# Fitting an antibody to a helical face of an XRE regulator

This site on an XRE family transcriptional regulator from Burkholderiales mixes charged and hydrophobic side chains on a largely helical surface. An antibody Fv has to cover the nonpolar patches while leaving the neighbouring arginines and glutamates either solvated or paired. None of these binders has been made or assayed; structures and outcomes alike are computed.

Target sequence: MTRVIVNKPQPLEARFALERDRVQAAFGSRLREFRVAKQLTLEMLADRADLHANYVGAVERGERNLSLYNVWRIAHGLGVAPADLMQALPERETQA

Starting Fv: VH: EVTLKESGPALVKPTQTLTLTCTFSGFSLSTSSEDVGWIRQPPGKALEWLANIGSVVPDTYNPSLKNRLTISKDTSKNQVVLTMTNMDPVDTATYYCARSFSFIFDVWGQGTMVTVSS VL: DIQMTQSPSSLSASVGDRVTITCLASEDISKGLAWYQQKPGKAPKLLIYAADKLQSGVPSRFSGSGSGTDYTLTISSLQPEDFATYYCQQANRMPVTFGGGTKVEIK

Co-folded model of the target and the binder:
Amino acid sequence: MTRVIVNKPQPLEARFALERDRVQAAFGSRLREFRVAKQLTLEMLADRADLHANYVGAVERGERNLSLYNVWRIAHGLGVAPADLMQALPERETQA
Amino acid sequence: EVTLKESGPALVKPTQTLTLTCTFSGFSLSTSSEDVGWIRQPPGKALEWLANIGSVVPDTYNPSLKNRLTISKDTSKNQVVLTMTNMDPVDTATYYCARSFSFIFDVWGQGTMVTVSS
Amino acid sequence: DIQMTQSPSSLSASVGDRVTITCLASEDISKGLAWYQQKPGKAPKLLIYAADKLQSGVPSRFSGSGSGTDYTLTISSLQPEDFATYYCQQANRMPVTFGGGTKVEIK
């Protein structure tokens, strides 16, 4: 037997992909709002959060489904509570 | 429906202080993630951002005007007040208030024209 | 401050034409960009936010694209009601800054 068994995550269904994209976009928009209001560049925030600037930029653009740990690191870098970053997340839409 | 309306004097003399009030409805600054911002536009010229105020993020000011601007809110009346000191003829413009998400302005008031002349 | 340079400053086009307006930021703004339409004597109206997201109630003939420093507003088929001045605006760094505007006139 020469094959390694690998558990692959299933692709997200299209309706849930749109939902995920909305959540990520809302979080990223809120993050950008705090960073800009605190007069931080992407590089300054990334340094404070011990993350890469390209990653923080991607989060702000809604391109990352970041871990809880990375939410905490970013909140620390901003000097805000993690809850403040979560306030703008959308309600779940009901299915028709 | 979200609406905003600017009120204040149409004419101000040089050196006087301008006070503008934005009265809005359809959202709240006490519990929402929305902000209110002020933007001005001199006749025939581009838009210039002045200040933002919200419920959670710090108040922000255009640094070129920071020493002249004060923004405050009365959440019980759904009002935001902008004060601009030491007015000059170059400050002649239409002044708008607008609802803001992440410093993008999605609903605007009709604007109020303020002329600064002796 | 981030300078926003719009081009052209004005253009003339016919009904049905495809119109393209560009906006150049002096540094990377990471898609923190909005487009506004302003008709004479009226307040600006948001068309596009986050570089490429269409605001609710805006006709689908309007679209935005771009990344980094280079951004574009496209009107796929110009209509008579699209006579206006169009502004871009960055929201990536304080202070919030606008482009100088592009006036669209019908021939």

Numbering runs sequentially along each chain. HC and LC mark the antibody's heavy and light chains, and residues without a prefix belong to the target. Each round starts from the baseline, the best design so far, and is judged against it.

## Round 1: HC S102N/F103L

With HC S102N/F103L, predicted affinity falls. In the baseline, HC Ser102 hydrogen-bonds to Ser29, and HC Phe103 lies across Glu33, Val36 and Ala37. The variant cannot be placed reliably, so its contacts are unknown, and both swaps are dropped.

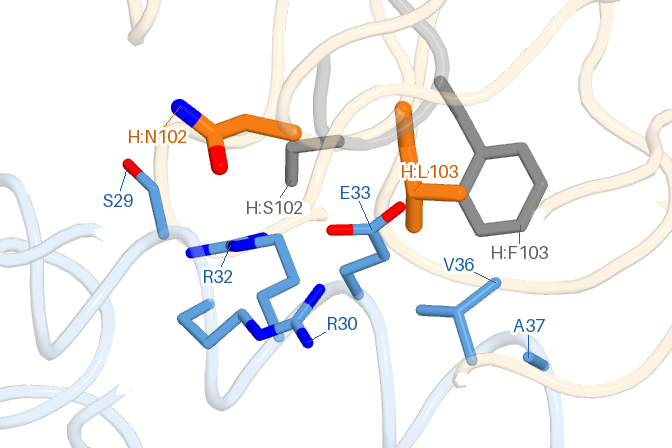
HC S102N/F103L near Ser29, Glu33 and Val36, with old side chains gray, new ones orange and target residues blue. Each close-up shows one of several predicted models, with close polar atoms joined by dashes; the text counts only contacts that most of the models share.

## Round 2: HC S33V/F101R and LC N92K

HC S33V/F101R with LC N92K is predicted to destabilize the complex severely. HC Ser33 normally rests on Ala88, HC Phe101 has no steady partner, and LC Asn92 hydrogen-bonds to Arg32 and Arg35. No dependable structure emerges, but a lysine facing those arginines plausibly repels them.

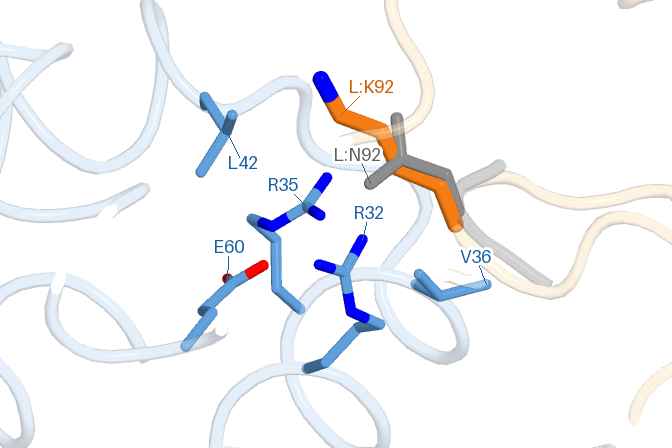
LC N92K overlaid on the baseline pose, beside Arg32 and Arg35.

## Round 3: LC M94I

LC M94I makes predicted binding stronger. The methionine contacts Val36, and isoleucine keeps that contact while also meeting Gln39. A branched, less flexible side chain may settle against the helix end at a lower entropic cost. The swap joins the baseline.

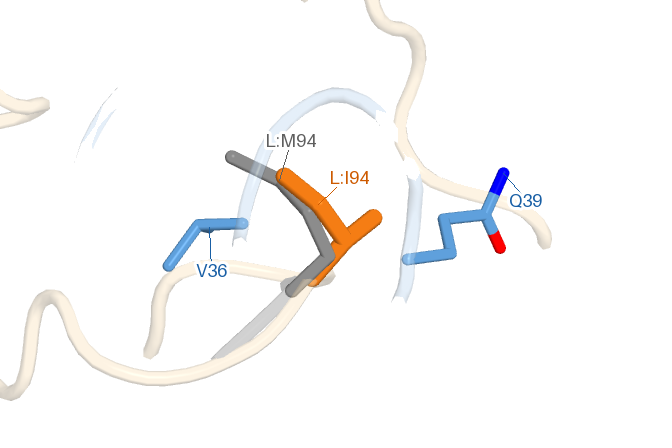
LC M94I with Val36 and Gln39.

## Round 4: HC V56G and LC S30K/N92D

Under HC V56G and LC S30K/N92D, predicted affinity falls steeply. Glycine removes the side chain covering Phe34 and Asp84, while lysine puts positive charge where LC Ser30 hydrogen-bonds to Arg61. Aspartate might suit Arg32 and Arg35, but three swaps and an uncertain pose leave that open.

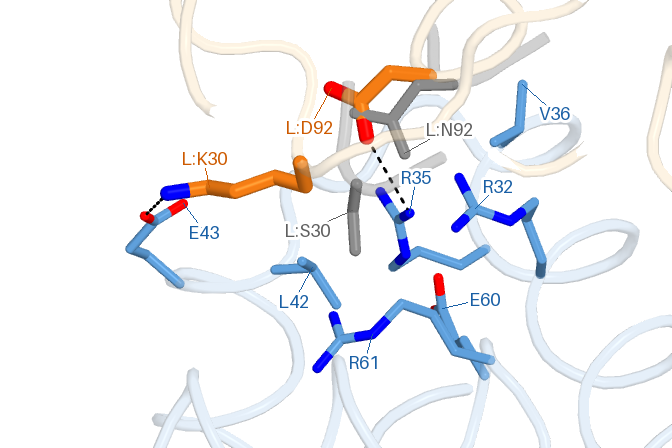
LC S30K/N92D among Arg32, Arg35 and Arg61.

## Round 5: HC S102G/F103M

HC S102G/F103M is predicted to boost binding, and both swaps are kept. Glycine gives up serine's hydrogen bond to Ser29 and only grazes the helix, while methionine retains Glu33 and Val36 but loses Ala37. Elsewhere, the HC Ser33 backbone gains a bond to Arg30, as LC Ile29 releases Arg32 and LC Arg93 leaves Thr41. These contacts alone do not explain the gain.

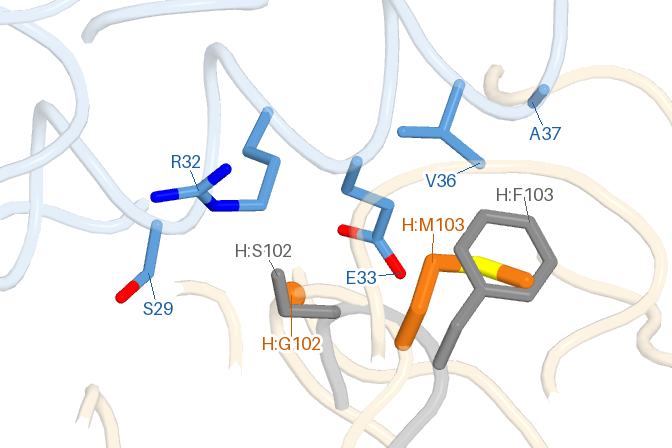
HC S102G/F103M along Ser29, Glu33 and Val36.

## Round 6: HC G102S

Restoring serine with HC G102S leaves predicted binding much weaker. The serine hydrogen-bonds to Arg32 and, through its backbone, to Ser29 and Glu33, yet neighbouring HC Phe101 loses its packing against Ser29. This single swap isolates the value of glycine: the loop probably needs either the clearance or a backbone conformation that glycine allows.

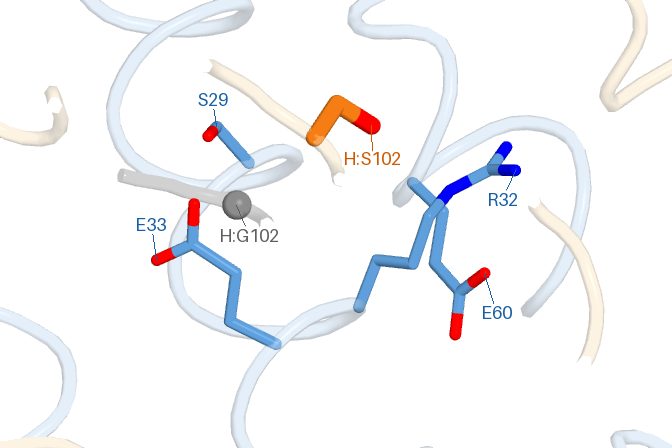
HC G102S beside Ser29, Arg32 and Glu33.

## Round 7: HC S33G/G102S

HC S33G/G102S is predicted to diminish binding greatly. HC Ser33 bonds to Arg30 and leans on Arg30, Gln87 and Ala88, whereas glycine merely brushes Arg30 and Ala88. HC Ser102 behaves as in round 6 and could account for the loss alone.

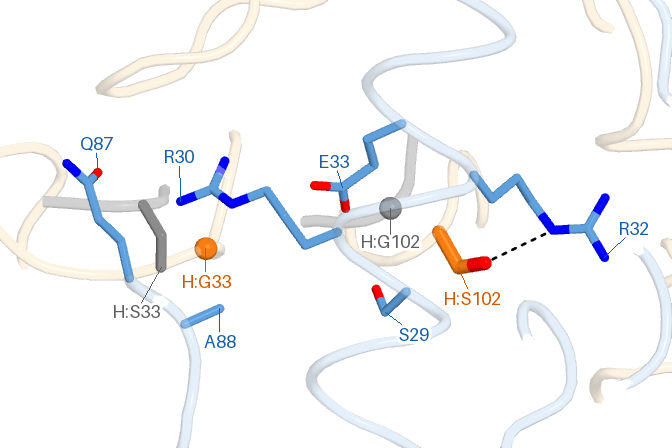
HC S33G/G102S with Ser29, Arg30 and Ala88.

## Round 8: HC P58T/G102R

Predicted affinity falls sharply with HC P58T/G102R, and no convincing pose remains. Threonine replaces a rigid proline resting on Lys38, while arginine adds bulk where HC Gly102 skims the helix. Crowding is a likely cause, though the swaps are not separated.

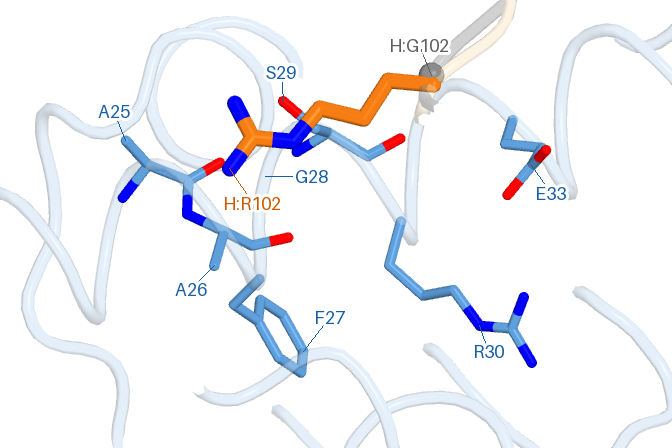
HC G102R superimposed on the baseline pose, near Ala26, Ser29 and Arg30.

## Round 9: HC G102K

HC G102K alone is predicted to destabilize the complex badly. Lysine could in principle pair with Glu33, but the antibody no longer docks with confidence. Since even serine is costly here, shape seems to matter more than charge.

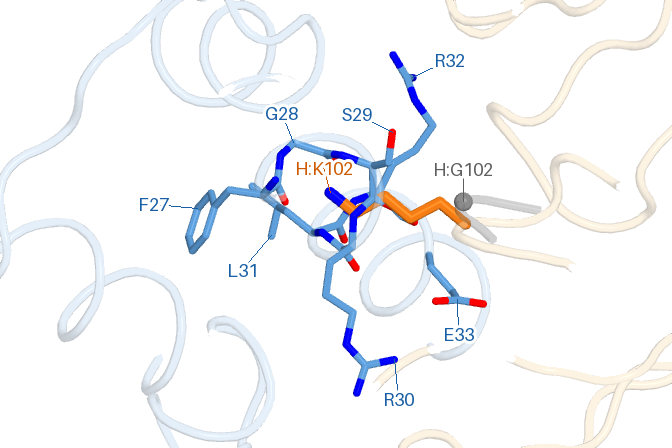
HC G102K laid onto the baseline pose, with Ser29, Arg32 and Glu33.

## Round 10: HC V57D/F101I/M103Q

HC V57D/F101I/M103Q gives far weaker predicted binding. HC Val57 ordinarily covers Glu33 and Phe34, HC Phe101 meets Ser29, and HC Met103 spans Glu33 and Val36. The new arrangement is unresolved, but aspartate probably repels Glu33, and glutamine offers Val36 a more polar partner.

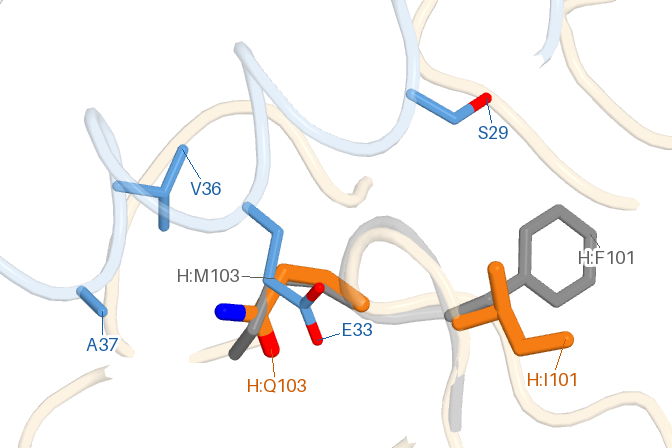
HC F101I/M103Q overlaid on the baseline pose, along Ser29, Glu33 and Val36.

## Round 11: HC T60W and LC A91Q

Combining HC T60W with LC A91Q is predicted to diminish binding severely. HC Thr60 sits against Ala37, and LC Ala91 lightly contacts Arg32 and Val36. Both replacements are larger and may not fit, although there is no trustworthy pose to check.

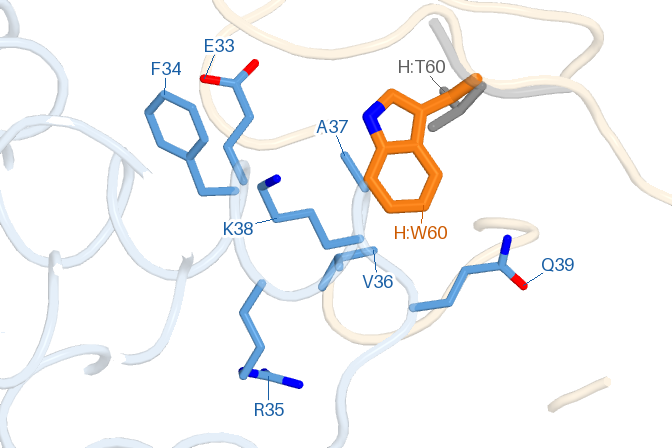
HC T60W placed on the baseline pose, near Ala37 and Lys38.

## Round 12: HC G102Y and LC K31N

With HC G102Y and LC K31N, predicted affinity falls a long way, and the binding mode is uncertain. Asparagine shortens the side chain lying against Arg61. Tyrosine brings a ring to a position that already disfavors serine and lysine, making it the likelier cause.

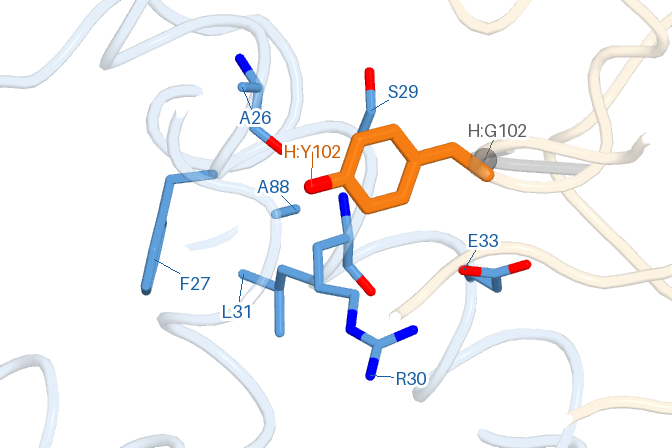
HC G102Y superimposed on the baseline pose, near Ser29, Arg30 and Glu33.

## Round 13: HC V57I and LC R93S

Predicted binding is weaker with HC V57I and LC R93S. Isoleucine keeps Glu33 and Phe34 and extends to Arg30, while LC Ser93 only grazes Val36, as the arginine does. Nothing in these contacts clearly explains the loss.

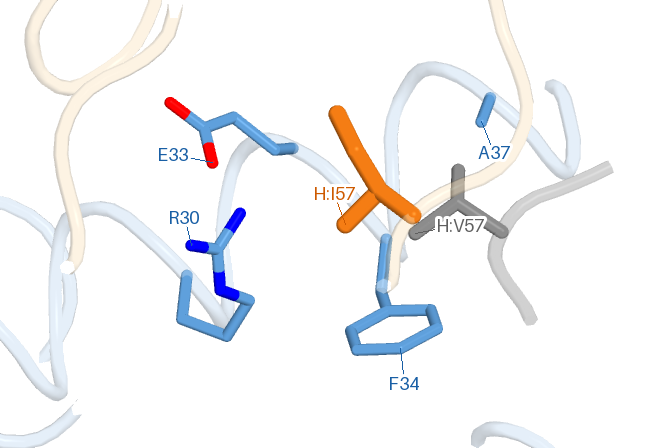
HC V57I with Arg30, Glu33 and Phe34.

## Round 14: HC S33G/D35T/V56P

HC S33G/D35T/V56P is predicted to stabilize the complex and becomes the baseline. HC Asp35 holds a negative charge close to Glu33, whereas threonine hydrogen-bonds to that glutamate and packs against it. HC Pro56 keeps valine's contacts with Phe34 and Asp84 and adds Gln87. HC Gly33 sheds serine's packing but retains the backbone bond to Arg30.

Nearby, HC Phe101 reaches Ala25, and the HC Gly102 backbone gains bonds to Ser29 and Arg32. Relieving the repulsion may let the heavy chain sit closer, but no single swap can take the credit.

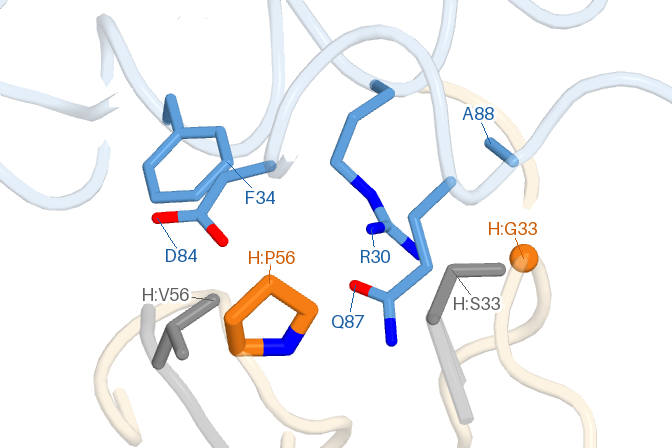
HC S33G/V56P with Arg30, Phe34, Asp84 and Gln87.

## Round 15: HC P56L/G102R and LC S30L

HC P56L/G102R with LC S30L makes predicted binding far weaker, leaving no reliable pose. Arginine probably disrupts the close backbone approach of HC Gly102 to Ser29, Arg32 and Glu33. The leucines replace the proline on Phe34 and the hydroxyl bonded to Arg61, which may add to the cost.

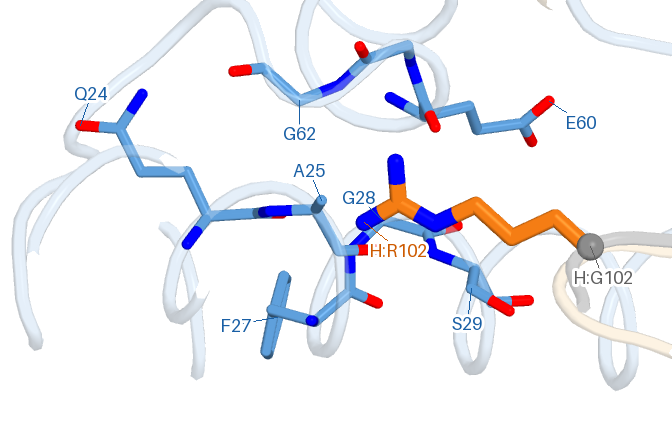
HC G102R overlaid on the baseline pose, near Ser29, Glu60 and Arg61.

## Round 16: LC A91Y

With LC A91Y, predicted affinity falls. Tyrosine lies against Arg32, which alanine scarcely reaches, and the backbones of LC Ile29 and LC Ser30 gain bonds to that arginine. However, HC Thr35 loses packing with Glu33, HC Phe101 leaves Ala25, and HC Gly102 loses its bond to Ser29. The light chain seems to gain at the heavy chain's expense.

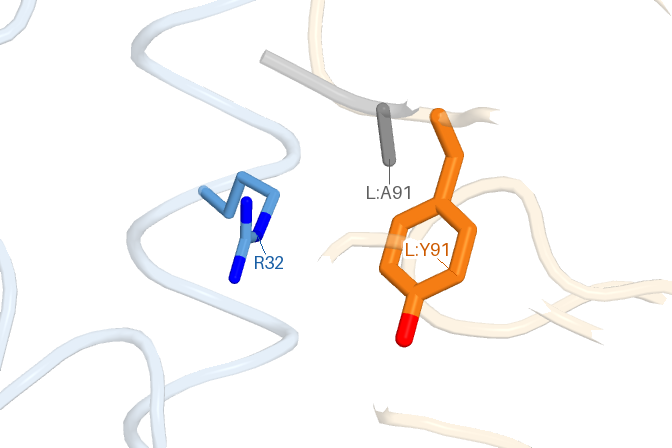
LC A91Y beside Arg32.

## What the target asks of a binder

The best design is the round 14 baseline, carrying HC S33G/D35T/V56P/S102G/F103M and LC M94I. Its predicted binding is much stronger than the starting Fv's, and its interface is modelled with confidence.

Final Fv: VH: EVTLKESGPALVKPTQTLTLTCTFSGFSLSTSGETVGWIRQPPGKALEWLANIGSPVPDTYNPSLKNRLTISKDTSKNQVVLTMTNMDPVDTATYYCARSFGMIFDVWGQGTMVTVSS VL: DIQMTQSPSSLSASVGDRVTITCLASEDISKGLAWYQQKPGKAPKLLIYAADKLQSGVPSRFSGSGSGTDYTLTISSLQPEDFATYYCQQANRIPVTFGGGTKVEIK

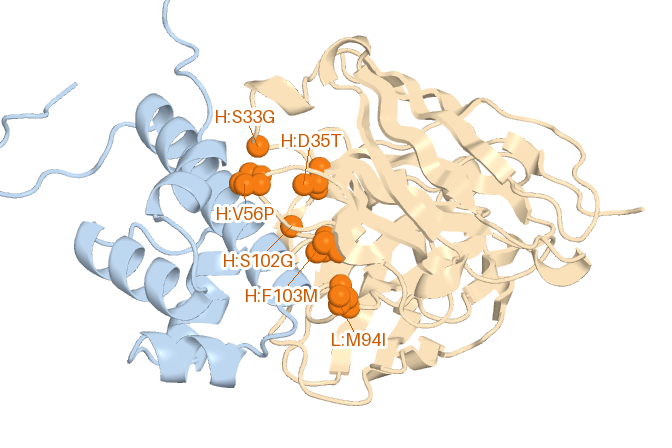
The final complex, with the target pale blue, the binder pale orange and side chains that differ from the start as orange spheres.

Most clearly, the predictions favor glycine at HC 102, its backbone bonded to Ser29, Arg32 and Glu33. As a group, they favor a neutral hydrogen-bonding partner for Glu33 at HC 35, glycine at HC 33 and proline at HC 56. Nonpolar side chains cover the helix: HC Pro56, HC Val57 and HC Pro58 around Phe34, HC Phe101 over Ala25 and Ala26, and HC Met103 and LC Ile94 on Val36. At the charged edge, the preferred model pairs LC Ser30 with Arg61, LC Asn92 with Arg35, and LC Lys53 with Glu63.

The predictions argue against a side chain at HC 102 and bulk at LC 91. Less directly, they discourage acids beside Glu33 and lysines in place of the arginines' hydrogen-bond partners. An added local contact is worth little if the neighbouring loops lose theirs.